# Mutations in a minibinder against Cetobacterium phosphonoacetate hydrolase

Target, phosphonoacetate hydrolase from Cetobacterium (possibly a single domain): MSTKKYKEKLSRVGEFGKDLARRSKSKCELCGASKVKLVIYELPPIPKEPDFNNCIFICEECLNKLNNLNKIKENDLRFLENSIWSETPIIKATSISLLTIIKNKFPWAEDVLYNGYVEKQDLENSEKIIF

Starting binder: HLSEEERREALAEKILDMMMEDPSVYKYLKRALSLKGDVQSFKDVVKAIEENPEEVAKELEKQ

A model of the two together, with the target as the first chain:
Amino acid sequence: MSTKKYKEKLSRVGEFGKDLARRSKSKCELCGASKVKLVIYELPPIPKEPDFNNCIFICEECLNKLNNLNKIKENDLRFLENSIWSETPIIKATSISLLTIIKNKFPWAEDVLYNGYVEKQDLENSEKIIF
Amino acid sequence: HLSEEERREALAEKILDMMMEDPSVYKYLKRALSLKGDVQSFKDVVKAIEENPEEVAKELEKQ
């Protein structure tokens, strides 16, 4: 059981589910999908102790995209056009981080970043995320 | 008096702890492991550590 401590931490993260459902209004915090299964995604690098503010609540489709960013096609992350405006700080930071990764491949992502209202704190928060 | 499996598990846990305490360890491991295989996400790095912690530890010594 080489990762028992890590897996026990994942169980503790699961306890955030009720509060994440409330924060997200039971919708995917990235693509906005409703009436779908939502899962907790911890933004890498994953912290040693559970951190509610390092969690996002997303659908399985978005989860698969985040786990396979090397396979993203041009329109797979278009929802970032909307999620960059999120009032939830970690969702805005996640959106900025993802757009920054893909902007060299997809010019629309650079336009979204340029037209977004990205404050210094949002940029700093986004730079802590290492996909 | 630890078995070989228990020693491997302890090593894997130590590497995971290092990675969670220091983002630069995660960044280095992801880069290094991606050159050797299909490692794209944090989950992939964890899997590599679980499957062969001795090889990952050897890789960290090169940092």

The structures and binding effects described here, however plausible, were computed rather than measured.

## Trial 1: F42W

The binder's F42, in helix 3, rested against target Y6, P44 and I46. Mutating it to tryptophan made the modelled interaction much stronger. W42 kept the contacts with target P44 and I46, reached P45 and formed a hydrogen bond to Y6, although a salt bridge between binder D17 and target K5 was lost. The indole probably suited this site because it offers both a broader face to the proline-rich loop and an NH to the tyrosine. This variant became the parent, the design on which further mutations were made.

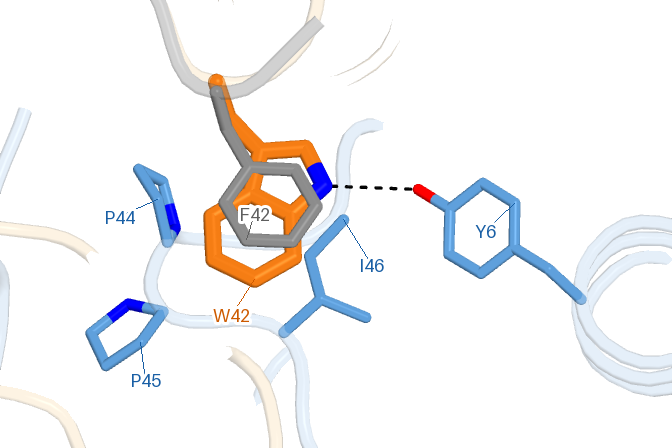
F42W is shown with the old side chain in gray, the new one in orange and target Y6, P44, P45 and I46 in blue. The close-ups each come from a single predicted structure, whose polar contacts are dashed; some don't hold up in repeat predictions, and the text doesn't count them.

## Trial 2: E13D/K30V

In helix 1, binder E13 touched target T3 and K5 and hydrogen-bonded to the backbone of K4 and K5. In helix 2, binder K30 lay against target F131 and bonded to its backbone. The double mutant came out behind in the prediction and was dropped. D13 only grazed target M1 and T3, and V30 had no lasting partner. Both side chains were probably too short, and valine's cannot form hydrogen bonds, but the trial did not separate their effects.

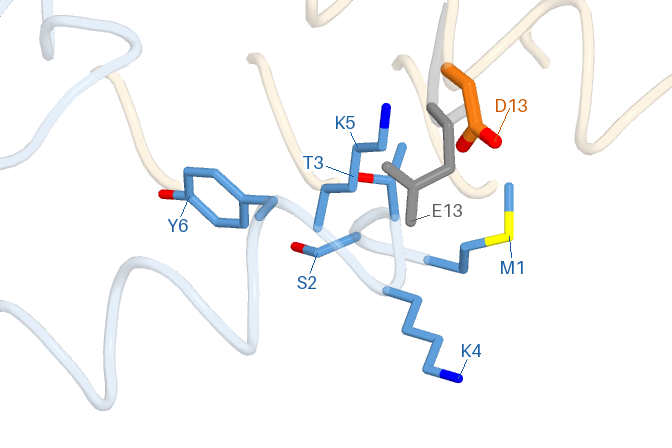
E13D is shown beside target residues M1 through Y6.

## Trial 3: Y26F/Q40T

Binder Y26, in helix 2, sat against target P44, P45 and I130 and hydrogen-bonded to the I130 backbone, while the binder's loop residue Q40 touched target N70. Y26F/Q40T underperformed in silico, so the parent was kept. T40 still reached target N70, but F26 lost both the hydrogen bond and the contact with target P45. The missing hydroxyl was a likely cause, though Q40T may have contributed.

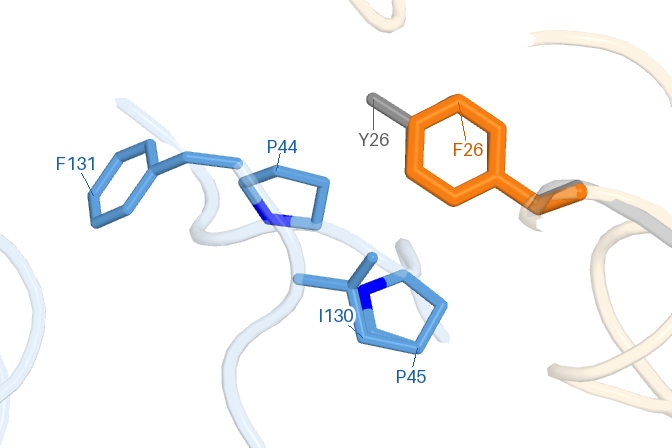
Y26F is shown with target P44, P45, I130 and F131.

## Trial 4: E13H/M20E

Both mutations fell in binder helix 1, where E13 bonded to the backbone of target K4 and K5, and M20 nestled among target Y6, P47 and K48. The pair was predicted to be strongly deleterious and was discarded. H13 only brushed target M1 and T3, while E20 touched target K48 and formed a salt bridge with K9. Binder K27 gained contact with target I130, but binder L16 lost target T3 and Y6, and W42 lost its hydrogen bond. The new salt bridge apparently could not offset the lost backbone bonds and looser packing around target Y6.

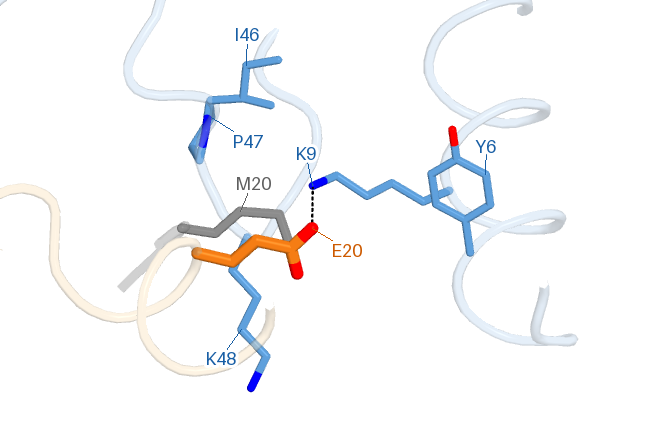
M20E is shown among target Y6, K9, I46, P47 and K48.

## Trial 5: P23F

Binder P23, in helix 2, lay against target P45. With phenylalanine there, the design came out far behind in the prediction, and the parent stayed. The variant could not be placed reliably on the target, so no new contacts explained the result. The ring may have been too bulky, or proline's constrained backbone may have helped to shape the helix.

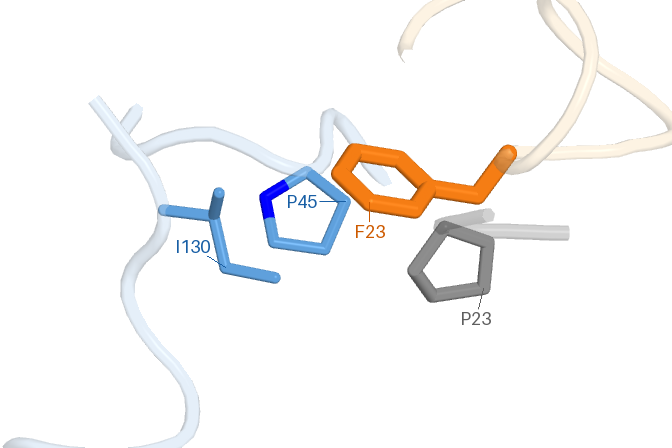
P23F is shown next to target P45 and I130.

## Trial 6: M19E

M19, in binder helix 1, made only glancing contact with target P45. Its mutation to glutamate was predicted to be very harmful and was not kept. No dependable bound arrangement emerged. Since methionine had so little direct contact to lose, it may have been supporting the binder's own hydrophobic packing, where a charge would be costly.

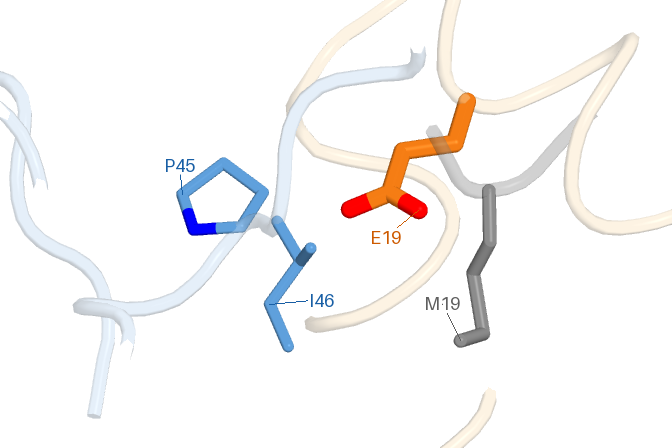
M19E is shown near target P45 and I46, with the variant laid onto the parent's pose.

## Trial 7: L16F

Binder L16, in helix 1, fitted against target T3 and Y6. The modelled interaction got weaker with phenylalanine, and leucine was retained. F16 merely skimmed target S2, and target Y6 lost its hydrogen bond to binder W42 and its contact with binder V46. Binder E13 gained a salt bridge to target K5, and binder K27 reached target I130. The rigid ring probably fitted the space poorly and disturbed its neighbors.

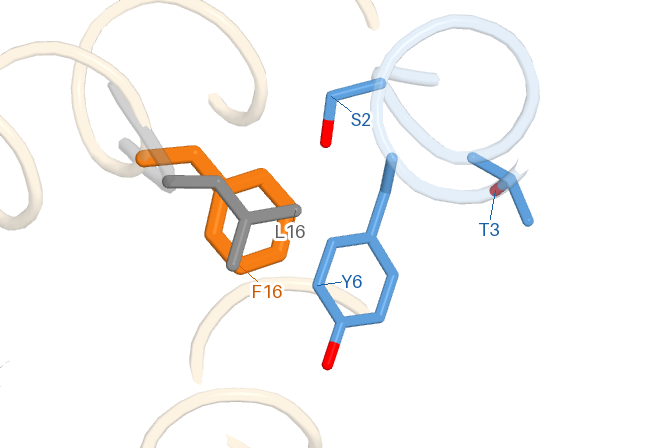
L16F is shown with target S2, T3 and Y6.

## Trial 8: M20N

This trial changed only binder M20, which touched target Y6, P47 and K48. The asparagine variant underperformed by a wide margin in silico and was set aside. N20 hydrogen-bonded to the backbone of target I46 and still met K48, but no longer covered Y6 or P47. Binder L16 also lost target T3, and binder W42 lost its bond to target Y6. Together with trial 4, this suggested that a long nonpolar side chain was worth more here than an added polar contact.

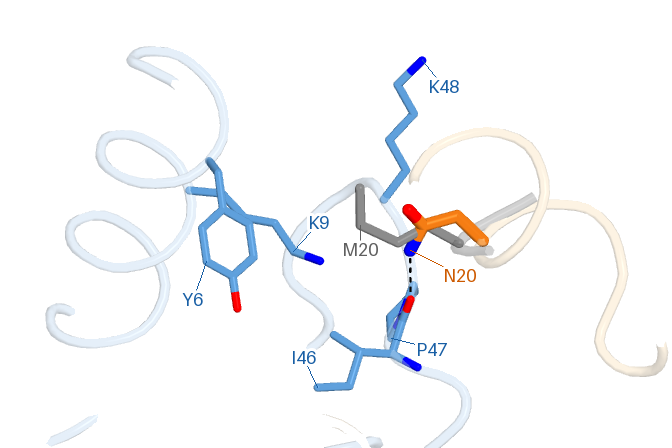
M20N is shown among target Y6, K9, I46, P47 and K48.

## Trial 9: P23F/W42Y

Binder P23 touched target P45, while binder W42 spanned target P44, P45 and I46 and bonded to Y6. Mutating both was predicted to be highly deleterious, leaving the parent in place. The variant had no well-defined position on the target. P23F alone had done the same, so the trial revealed little about tyrosine at position 42.

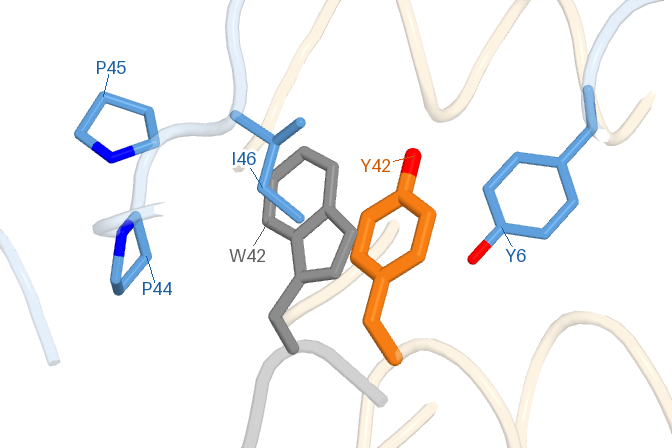
W42Y is shown with target Y6, P44, P45 and I46.

## Trial 10: S41N/K58R

Binder S41, in the loop before helix 3, touched target N67, whereas K58, in binder helix 4, had no persistent contact with the target. The pair came out ahead in the prediction and became the parent. N41 formed a hydrogen bond to the backbone of target N67, and R58 remained without a regular partner. The longer reach of the asparagine amide was a plausible explanation, although neither mutation was tested alone.

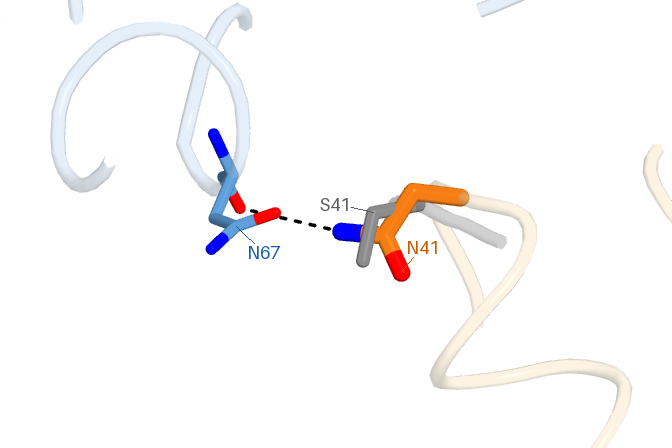
S41N is shown beside target N67.

## Trial 11: L16I/W42F

Binder L16 contacted target T3 and Y6, and binder W42 bonded to that same tyrosine while covering target P44, P45 and I46. The modelled interaction became much weaker with L16I/W42F, and the variant was dropped. I16 kept leucine's partners, but F42 lost the hydrogen bond and the contact with target P45. Binder M20 picked up target K9 and I46. Because W42F reversed the mutation tested alone in trial 1, loss of the indole was probably the main cause.

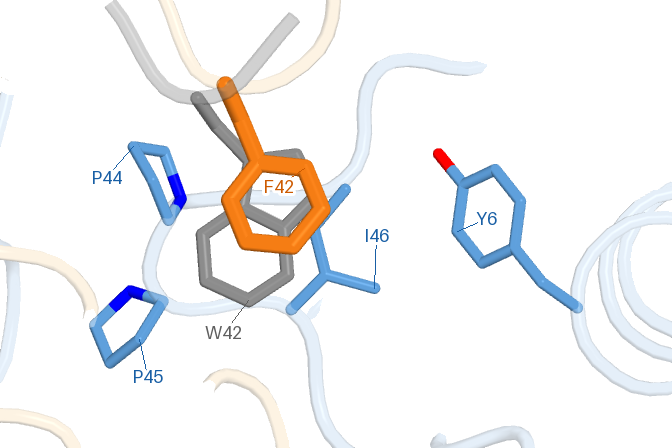
W42F is shown with target Y6, P44, P45 and I46.

## Trial 12: Y26V

Binder Y26 bridged the target's P44 and P45 and its C-terminal region at I130. Valine at this position was predicted to be severely harmful and was not adopted. The complex was too uncertain for contacts to be assigned. A short, branched side chain presumably could replace neither the ring's surface nor the hydroxyl's hydrogen bond.

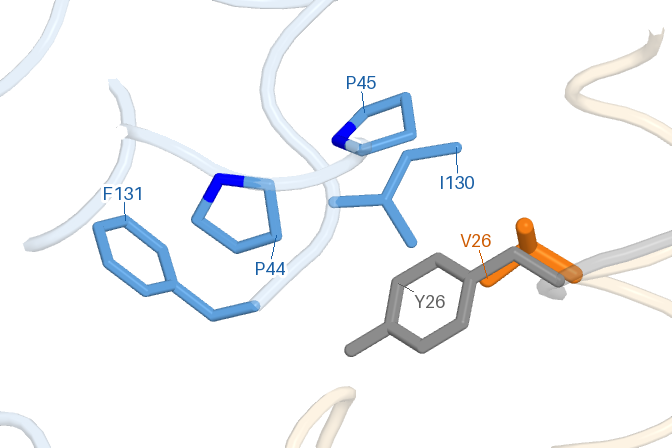
Y26V is shown with target P44, P45, I130 and F131.

## Trial 13: L16I/D17E

In binder helix 1, L16 lay against target T3 and Y6, and its neighbor D17 scarcely reached target K48. The double mutant outperformed the parent in silico and replaced it. I16 kept the same partners, while E17 lay along target K48 and formed a salt bridge with it. Binder E9 and E13 also gained hydrogen bonds to the backbone of target K4, and E13 gained contact with target T3. Glutamate's extra methylene probably brought its charge within reach of the lysine, but the share due to L16I was not isolated.

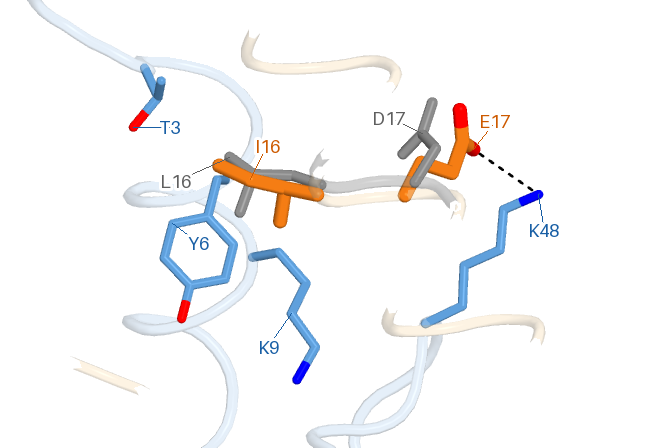
L16I/D17E is shown with target T3, Y6, K9 and K48.

## Trial 14: E13D

In this parent, binder E13 touched target T3 and K5 and hydrogen-bonded to the backbone of K4, K5 and Y6. Shortening it to aspartate was predicted to be deleterious, so glutamate stayed. D13 retained only target T3. Binder E17 and E21 also lost their packing against target K48, and binder P53 lost target M1. As the charge was unchanged, reach seemed to be what mattered: glutamate could probably cap the exposed backbone NH groups at the start of the target helix.

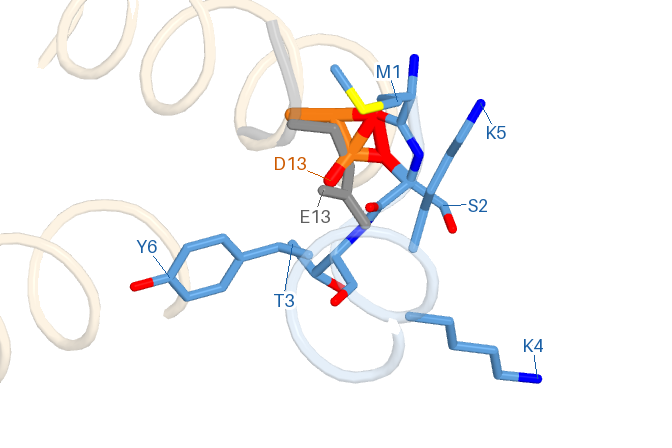
E13D is shown alongside target residues M1 through Y6.

## Trial 15: R8I

Binder R8, in helix 1, leaned on target M1. Mutation to isoleucine was predicted to be roughly neutral, and the parent was kept. I8 touched the same residue, which suggested that this contact depended on nonpolar surface more than on arginine's charge.

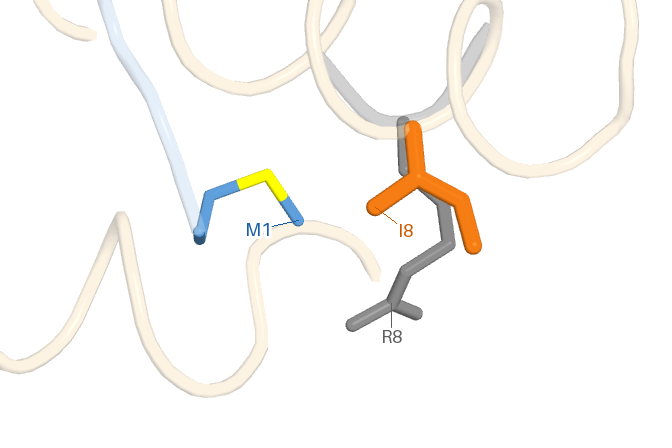
R8I is shown next to target M1.

## Trial 16: E13Y/Y26F

Binder E13 bonded to the backbone of target K4, K5 and Y6. Binder Y26 touched target P44, P45 and I130 and bonded to the backbone of I130 and F131. The double mutant came out far behind in the prediction and was discarded. Y13 lay against target K5 and Y6, and F26 against target P44 and I130, but neither made backbone hydrogen bonds. Binder E9 also lost its contacts with target M1, S2 and K4. Losing polar anchors at both ends of the target chain probably explained the size of the drop, though each mutation's share was unknown.

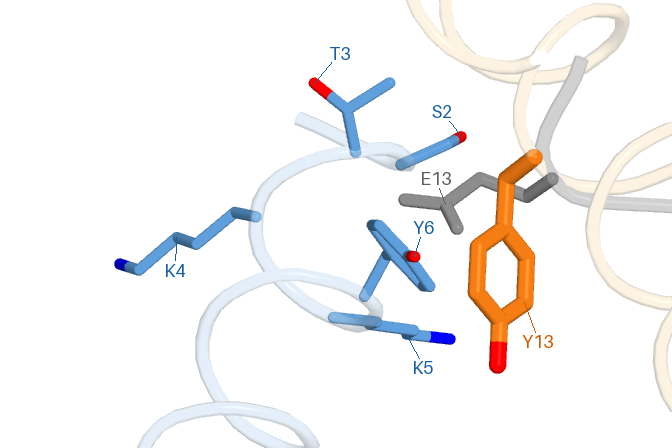
E13Y is shown with target S2, T3, K4, K5 and Y6.

## Final design: L16I/D17E/S41N/F42W/K58R

The best design was the one from trial 13, which also carried the mutations of trials 1 and 10. It came out far ahead of the starting binder in the prediction, with a confidently modelled interface.

Final binder: HLSEEERREALAEKIIEMMMEDPSVYKYLKRALSLKGDVQNWKDVVKAIEENPEEVARELEKQ

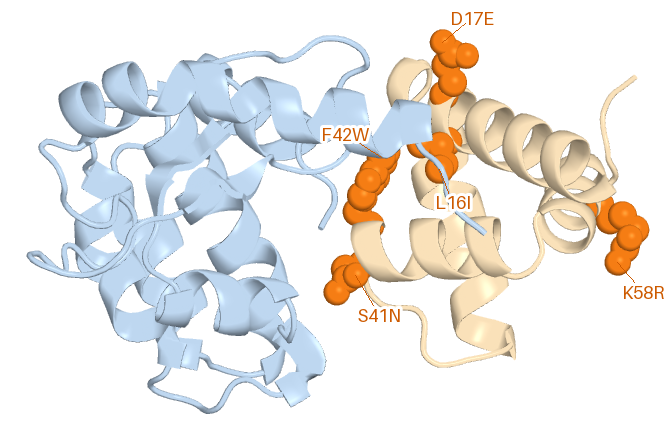
The final complex is shown with the target in pale blue, the binder in pale orange and the side chains that differ from the start as orange spheres.

## What the predictions favored

The predictions favored close nonpolar packing around target Y6 and the target loop from P44 to K48. On the binder, this meant tryptophan at position 42, which also hydrogen-bonded to target Y6, along with methionine at 20, leucine or isoleucine at 16 and proline at 23.

Around this core, they favored side chains able to reach the target's backbone: glutamate at binder position 13 for target K4 to Y6, and tyrosine at 26 for target I130 and F131. Binder N41 near target N67, binder K30 near target F131 and binder E17 opposite the charge of target K48 also appeared useful, though these positions were tested only in paired mutations. Binder position 8 accepted either arginine or isoleucine.

The changes to avoid, according to the predictions, were phenylalanine at binder position 16 or 23, glutamate at 19, polar residues at 20, a return to phenylalanine at 42, and replacements at 13 or 26 that gave up the backbone hydrogen bonds.